The target was the Phage-Barnase-EndoU-ColicinE5/D-RelE like nuclease 2 domain-containing protein.

Target sequence: MELEEPVLKILRKKYQPSSFIETHCNRYDMAFKTDKEGDAIVLVLGRKDDTGHIKGERFTRRLRQMANGRIVKEYWEHKGKAS

Starting antibody Fv, numbered sequentially along each chain: VH: EVQLVESGGGLVQPGGSLRLSCAASGFTFSDYAMNWVRQAPGKGLEWVGEIRNRNGKTTTHYAESVKGRFTISRDDSKNSLYLQMNSLKTEDTAVYYCARITPSYIWNENDDDNDDPWGQGTTVTVSS VL: DIVMTQTPLSLSVTPGQPASISCKSSQSDFEWLLEYLSNWVLQKPGQSPQRLIYEASNRASGVPDRFSGSGSGTDFTLKISRVEAEDVGVYYCMQLDAPYTFGQGTKLEIK

Here is the predicted structure of the unmutated complex.
């Protein structure tokens, strides 16, 4: 499962560090957490159920570093369904 | 061979200051976040703080117990990590470890060594 | 801060027998977050800590396959299928969602 560009645009933004963020994009509900630098690192994408939990798919971000910690590539890995 | 070697530990009075150093070798130091972790006598491990480079920017993060008193810095040209400790308390007595700790969502281009190394530690004693 | 609670705090094992160490996090968000941000660390007597397991279940380089990790939600387990003398030391679970925190440690001894 590949993430659509509107979702990726939301995830590329900087947010408050070490924060839990819920939002939506088109037909999806989104929940993600940020690291100490304010970058999103984990995502659940799907639809909220009656308890407010998002039923959907889990993703983790991978950041490829090169010289001096420069980030030269990033992508999201699909990790299966959230339960 | 990847190595981290701490130095600068010693005996200091409460309220005093001390600067620890960590010499790194065997890897591209500037590519990695570096950490200080301490262990009080007979106790478990406690994270002290982290310094990292990301997209040309150097940032630091600290455990609440040391925030405002300790400062982490690095000199990438000397492959060296530093911990400046001010306003020391008896509770700061510990072995201080230099450690390369990498969250799994970050990887490096030349990821030849899957282990994140720890140094052998340097002892700080804060006592009257 | 996320609290990591280990059980047992000490364990005495006959050589060749299995061992199991549990770690529970205080994290209640995302039933799966720490599955990707947790490590197991071993400190052998007189030595520096060394990483054994990352992402809850992946062995670090050079770690024997008798070590295995698992985890789901907030519950993580380290297992040693057959304990050897070289396995003595203190085992810590550790989480990497800032600020980083460790469990209290589990001391493993040979009976």
């Amino acid at each position: 499962m590949e993430l659509e560009e509107p979702v990726l645009k939301i995830l590329r933004k900087k947010y408050q560090p070490s924060s839990f963020i819920e939002t939506h994009c088109n037909r999806y509900d989104m929940a993600f957490k940020t690291d100490k630098e304010g970058d999103a690192i984990v995502l659940v994408l799907g639809r909220k159920d009656d308890t407010g939990h998002i039923k959907g798919e889990r993703f983790t971000r991978r950041l490829r570093q090169m010289a001096n910690g420069r980030i030269v590539k990033e992508y999201w890995e699909h990790k299966g369904k959230a339960s | 061979e990847v190595q981290l070697v701490e130095s600068g530990g010693g005996l200091v009075q409460p309220g005093g200051s001390l600067r620890l150093s960590c010499a790194a070798s065997g890897f591209t130091f500037s590519d990695y976040a570096m950490n200080w972790v301490r262990q009080a006598p007979g106790k478990g491990l406690e994270w002290v703080g982290e310094i990292r480079n990301r997209n040309g920017k150097t940032t630091t993060h600290y455990a609440e117990s040391v925030k405002g008193r300790f400062t982490i810095s690095r000199d990438d040209s000397k492959n060296s990590l530093y911990l400046q400790m001010n306003s020391l308390k008896t509770e700061d007595t510990a072995v201080y470890y230099c450690a390369r700790i990498t969250p799994s969502y970050i990887w490096n281009e030349n990821d030849d060594d899957n282990d994140d190394p720890w140094g052998q530690g340097t002892t700080v004693t804060v006592s009257s | 801060d996320i609290v990591m609670t280990q059980t047992p705090l000490s364990l005495s094992v006959t050589p060749g027998q299995p061992a199991s160490i549990s770690c529970k996090s205080s994290q209640s968000d995302f039933e799966w977050l720490l599955e990707y941000l947790s490590n197991w660390v071993l400190q052998k007597p007189g030595q520096s800590p060394q990483r054994l397991i990352y992402e809850a279940s992946n062995r670090a380089s050079g770690v024997p396959d008798r070590f295995s990790g698992s985890g789901s939600g907030t519950d993580f387990t380290l297992k040693i299928s057959r304990v050897e003398a070289e396995d003595v030391g203190v085992y810590y679970c550790m989480q990497l969602d800032a600020p980083y925190t460790f469990g209290q440690g589990t001391k493993l001894e040979i009976k």

All structures and outcomes were computed rather than measured, so the predicted effects on binding may be mistaken.

## Variant 1

VL p.Trp32Phe replaced a CDR-L1 tryptophan that lay against target Val42, Val44 and Arg58. The variant ranked better than the start and became the reference. Phenylalanine kept those contacts and added target Thr60, suggesting that the smaller ring fitted this largely nonpolar strand surface more comfortably.

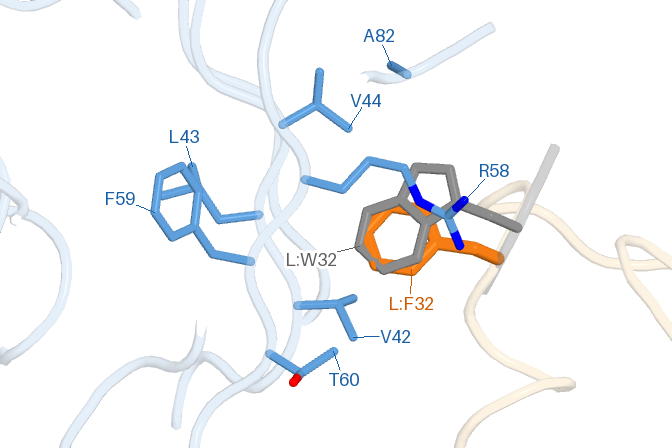
VL p.Trp32Phe near target Val42, Val44, Arg58 and Thr60, with the old side chain gray, the new one orange and target residues blue. Dashes in these pictures mark polar contacts in a single prediction; some don't hold up in repeat predictions, and the text doesn't count them.

## Variant 2

VL p.Phe32Glu and p.Leu33Asp put acids in place of two residues touching target Val42. Together they ranked far worse. Salt bridges formed with target Arg58 and Lys33, respectively, but probably could not repay the cost of stripping water from charges beside valines.

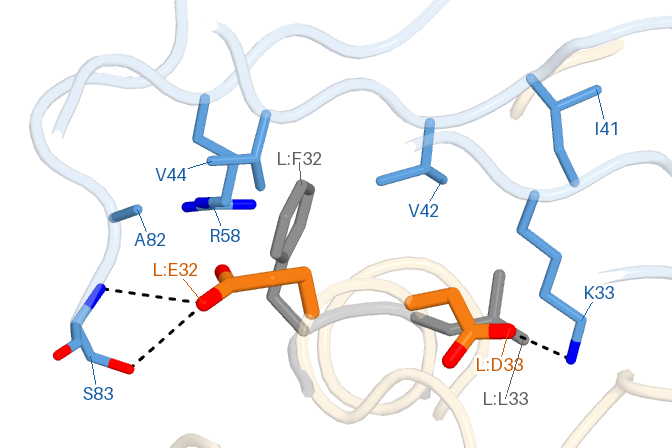
VL p.Phe32Glu and p.Leu33Asp near target Lys33, Val42, Val44 and Arg58.

## Variant 3

VH p.Glu50Ser shortened a CDR-H2 residue that formed a salt bridge with target Lys36. It ranked worse than the reference. Serine made no lasting target contact, apparently lacking the reach and charge to engage this loop lysine.

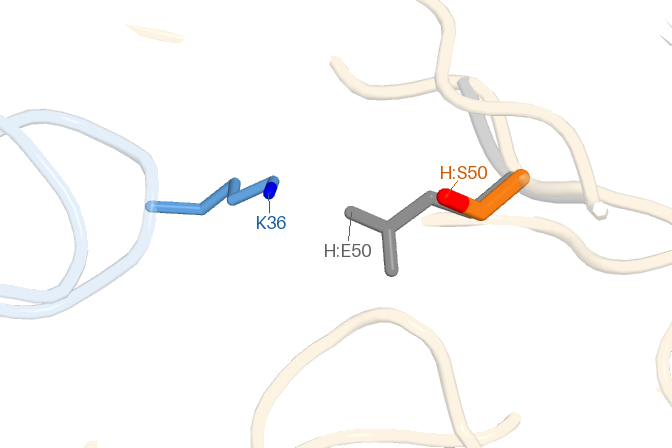
VH p.Glu50Ser beside target Lys36.

## Variant 4

VL p.Leu33Gln exchanged the leucine resting on target Val42 for an amide. The result ranked worse. Glutamine only grazed target Val44 and Arg58, and VL Phe30 lost contact with target Leu43. A polar group may have been poorly suited to the edge of this hydrophobic patch.

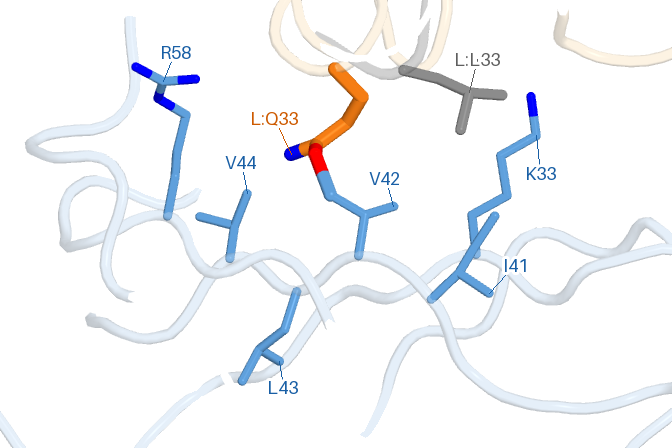
VL p.Leu33Gln near target Val42, Leu43, Val44 and Arg58.

## Variant 5

VH p.Tyr105Phe removed the hydroxyl from a CDR-H3 tyrosine that hydrogen-bonded to target Asp35 and lay against Ile41 and Leu63. This variant ranked far worse. Phenylalanine preserved the Ile41 contact and a backbone hydrogen bond with Leu63, but lost the bond to Asp35, implicating the hydroxyl as an anchor.

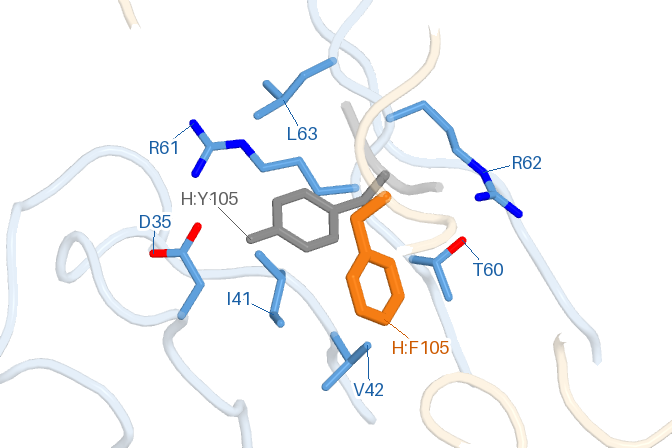
VH p.Tyr105Phe among target Asp35, Ile41 and Leu63.

## Variant 6

VH p.Tyr105Trp replaced the same tyrosine, while VH p.Ile106Asn altered its neighbor, which touched target Gln65. The pair ranked far worse than the reference. Tryptophan met target Ile41 and Arg61 without bonding to Asp35, asparagine scarcely reached target Leu63, and the binder shifted. Losing the Asp35 bond probably mattered again, although either mutation could have contributed.

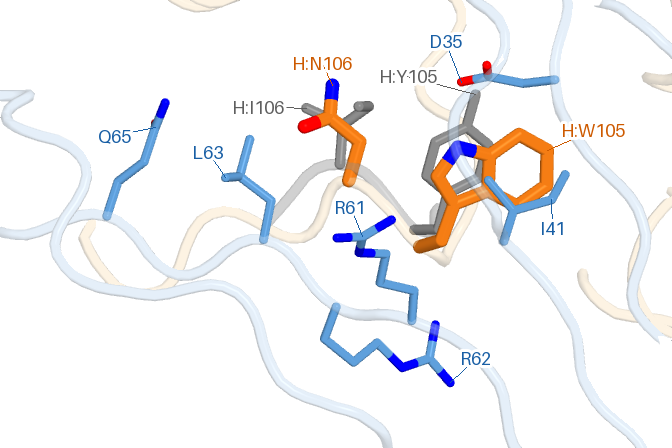
VH p.Tyr105Trp and p.Ile106Asn near target Asp35, Ile41, Leu63 and Gln65.

## Variant 7

VL p.Glu35Tyr substituted a neutral ring for the CDR-L1 acid paired with target Arg58. A worse ranking followed. Tyrosine found no stable partner on the target, so the missing salt bridge was the likely cause.

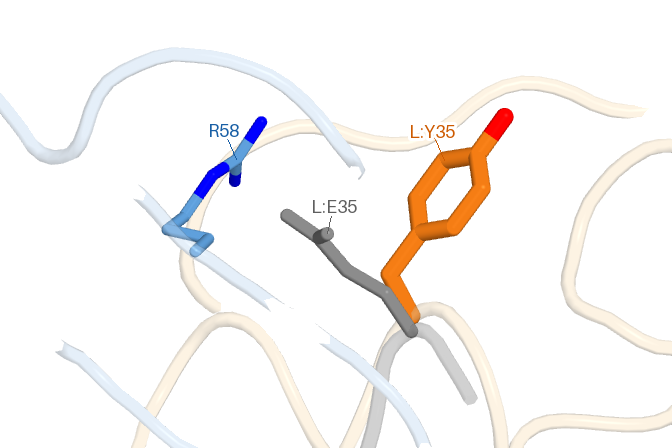
VL p.Glu35Tyr beside target Arg58.

## Variant 8

VL p.Glu35Asp shortened that acid, and VL p.Tyr36Thr removed a ring that contacted target Val42, Thr60 and Arg62 and hydrogen-bonded to the Arg61 backbone. The combination ranked worse. Aspartate still paired with target Arg58, but threonine made only glancing contacts, and VH Glu50 lost its bridge to target Lys36. Keeping the charge was thus insufficient, though neither mutation could be blamed individually.

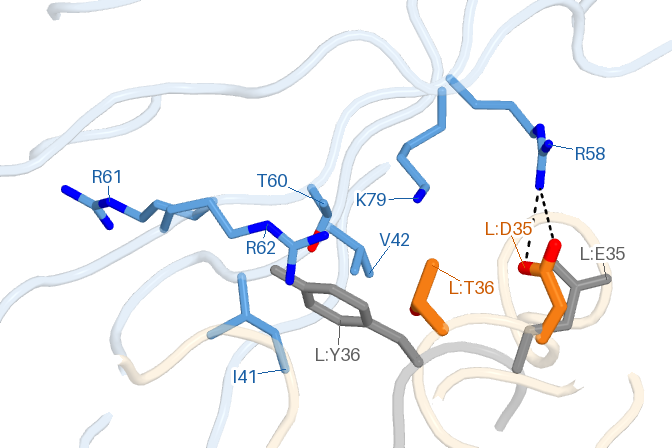
VL p.Glu35Asp and p.Tyr36Thr near target Val42, Arg58, Thr60 and Arg62.

## Variant 9

VH p.Trp107Glu changed a CDR-H3 residue lying against target Arg64 and bonded through its backbone to Leu63. It came with VL p.Tyr100Gln, at a CDR-L3 position touching target Lys36. The variant ranked better, and both mutations entered the reference.

Glutamate kept the backbone bond and added another with target Gln65, a salt bridge with Arg64 and a hydrogen bond to Tyr75. The new glutamine hardly touched Lys36. An acid plausibly complemented this arginine-rich strand, but neither mutation was tested alone.

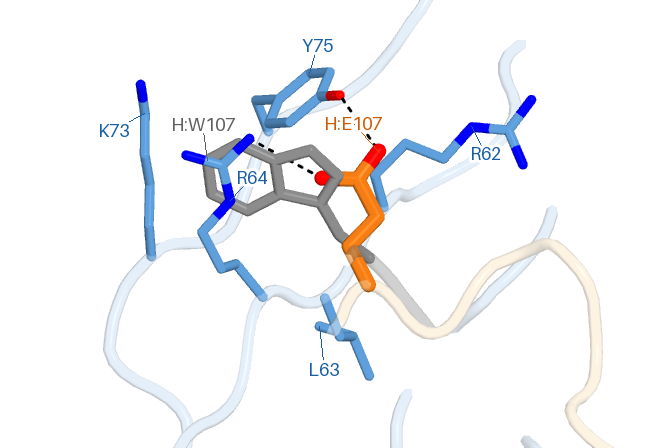
VH p.Trp107Glu among target Arg62, Leu63, Arg64 and Tyr75.

## Variant 10

VL p.Pro99Leu replaced a CDR-L3 proline that had no persistent target contact. It ranked worse than the new reference. Leucine made none either, while VL Phe30 lost target Ala31 and Leu43. Contacts at the mutated site did not explain the result; proline may have supported the loop's shape.

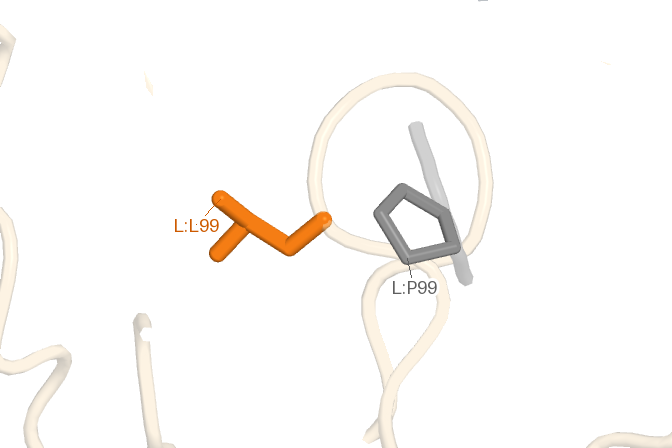
VL p.Pro99Leu, with the old binder superimposed on the new pose.

## Variant 11

VL p.Tyr36Trp and p.Leu37Tyr enlarged two CDR-L1 residues, the first touching target Thr60 and the second just brushing Ile41. This pair ranked worse. Tryptophan added target Val42 and Lys79, and tyrosine settled against Ile41, but VL Phe30 lost target Ala31, Phe32 and Val42. The added bulk may have unseated that nearby ring.

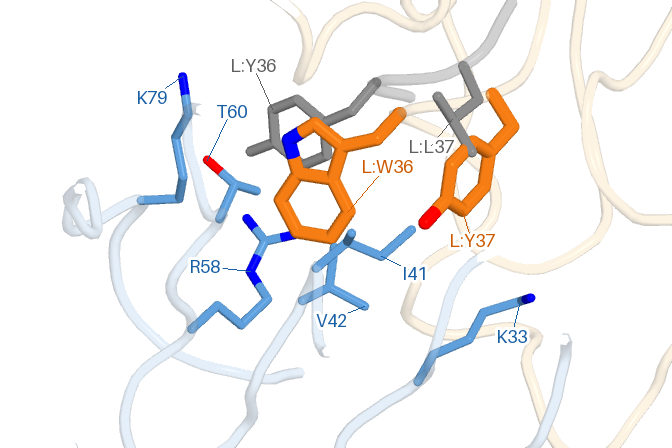
VL p.Tyr36Trp and p.Leu37Tyr near target Ile41, Val42, Thr60 and Lys79.

## Variant 12

VL p.Tyr36Ser removed the ring resting on target Thr60. The ranking was essentially unchanged, and the reference was retained. Serine only skimmed the target, while VL Glu55 gained a salt bridge with target Lys79 and VL Leu37 met target Ile41. The ring appeared dispensable, perhaps because other residues compensated.

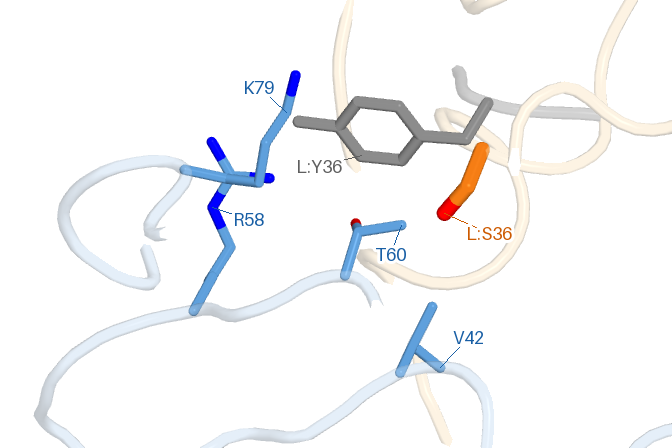
VL p.Tyr36Ser near target Val42, Thr60 and Lys79.

## Variant 13

VH p.Asp31Ser altered a CDR-H1 residue that touched target Met66 and hydrogen-bonded to Gln65 and the Ala67 backbone. It ranked better and was carried forward. Serine gave up the Ala67 bond but kept the other contacts and packed against Gln65. Nearby, VH Thr28 reached target Ala67, and VH Ser30 bonded to the backbone of target Asn68. A small, neutral side chain probably let the loop sit more snugly.

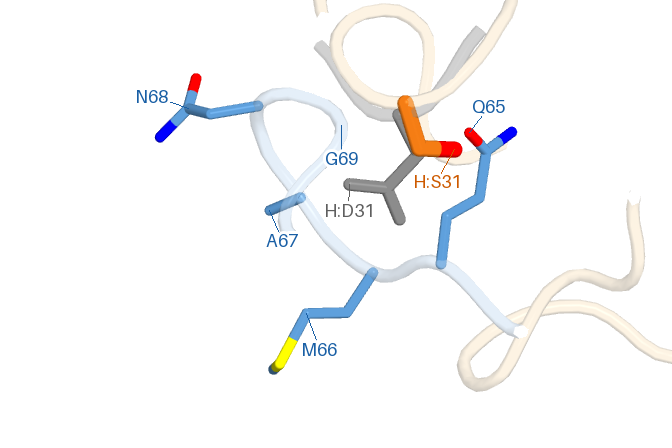
VH p.Asp31Ser beside target Gln65, Met66, Ala67 and Asn68.

## Variant 14

VH p.Gly56His added a side chain to a CDR-H2 position in faint contact with target Asn68. Against the updated reference, it ranked far worse. Histidine met target Glu37, hydrogen bonds rearranged, and VH Ser31 lost its packing against target Gln65 and Met66. Glycine may have allowed a backbone shape that histidine could not readily adopt.

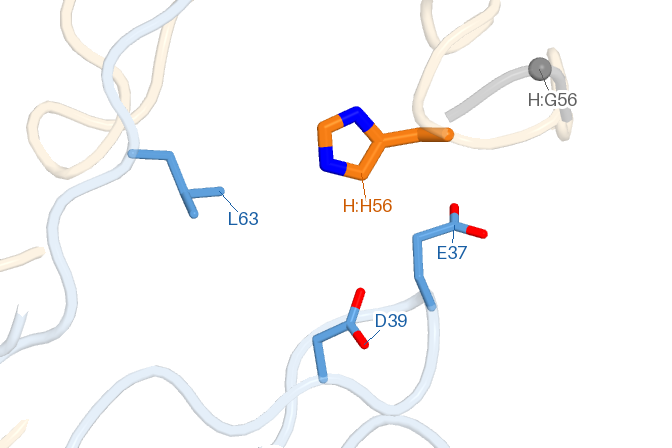
VH p.Gly56His near target Glu37, Asp39 and Leu63, with the old binder superimposed on the new pose.

## Variant 15

VH p.Asn53Tyr changed a CDR-H2 residue touching target Asn68, and VL p.Phe32Leu replaced the ring covering target Val42, Leu43, Val44 and Arg58. The two together ranked worse. Tyrosine still touched Asn68, whereas leucine kept Val44 and moved toward target Phe20, Ala31 and Phe32. Weaker coverage of the patch was a possible cause, inseparable here from the VH change.

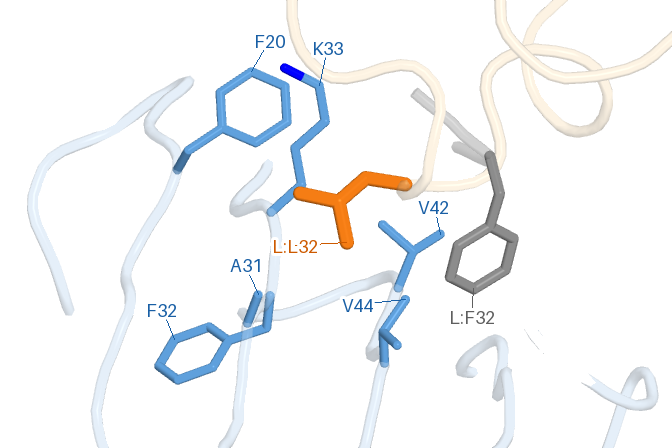
VL p.Phe32Leu near target Phe20, Ala31, Val42 and Val44, with the old binder superimposed on the new pose.

## Variant 16

VL p.Asp29Phe replaced a CDR-L1 acid that grazed target Phe20. It ranked about level with the reference and was not adopted. The new ring also only grazed Phe20, suggesting that added hydrophobicity offered little without close packing.

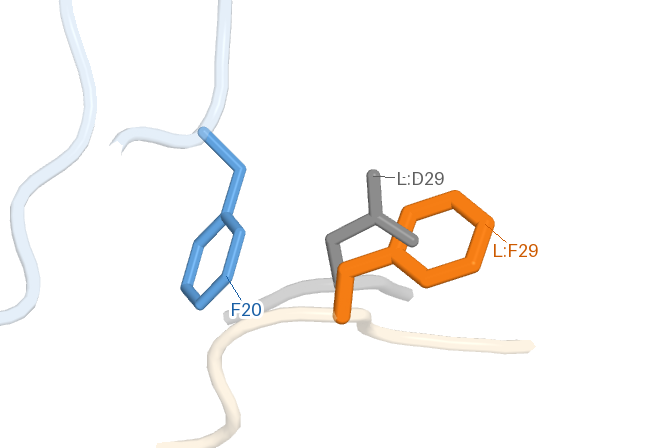
VL p.Asp29Phe beside target Phe20.

## Variant 17

VL p.Leu33Pro exchanged the leucine now contacting target Lys33 and Val42. The variant ranked about the same, leaving the reference in place. Proline merely brushed target Arg58. Leucine's contacts therefore seemed nonessential, and the earlier glutamine penalty may have reflected polarity more than lost packing.

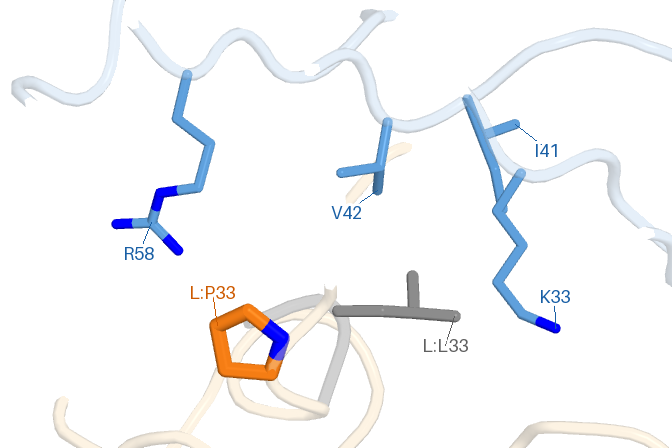
VL p.Leu33Pro near target Lys33, Val42 and Arg58.

## The resulting design

The best design was variant 13, which carried VH p.Asp31Ser and p.Trp107Glu with VL p.Trp32Phe and p.Tyr100Gln. It ranked far better than the start, and its interface was predicted with confidence.

Final sequence: VH: EVQLVESGGGLVQPGGSLRLSCAASGFTFSSYAMNWVRQAPGKGLEWVGEIRNRNGKTTTHYAESVKGRFTISRDDSKNSLYLQMNSLKTEDTAVYYCARITPSYIENENDDDNDDPWGQGTTVTVSS VL: DIVMTQTPLSLSVTPGQPASISCKSSQSDFEFLLEYLSNWVLQKPGQSPQRLIYEASNRASGVPDRFSGSGSGTDFTLKISRVEAEDVGVYYCMQLDAPQTFGQGTKLEIK

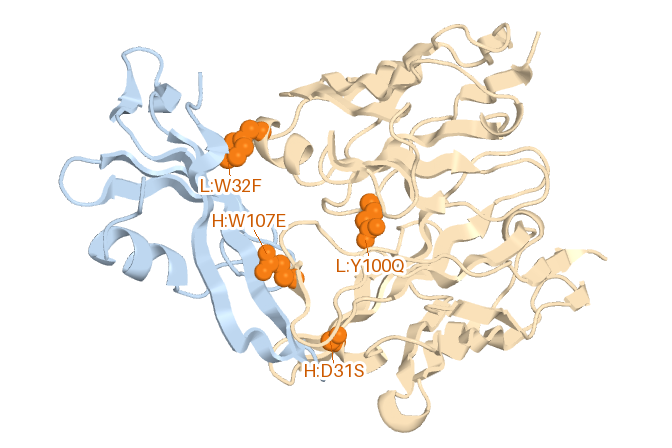
The final complex, with the target pale blue, the binder pale orange and side chains differing from the start as orange spheres.

The predictions favored nonpolar cover for the target strands around Val42 and Val44, supplied by VL Phe30 and Phe32. In CDR-H3, they favored tyrosine at VH 105, bonded to target Asp35, alongside backbone pairing with target Leu63 and Gln65. Acids were preferred at VH 50 and VL 35, opposite target Lys36 and Arg58, and possibly at VH 107, opposite Arg64. Small residues suited the other VH loops, with serine at 31 and glycine at 56, and proline was preferred to leucine at VL 99.

There was some latitude at VL 29, 33 and 36. The predictions argued against polar or charged groups over the valine patch, enlarging VL 36 and 37 together, and giving up the hydroxyl of VH Tyr105.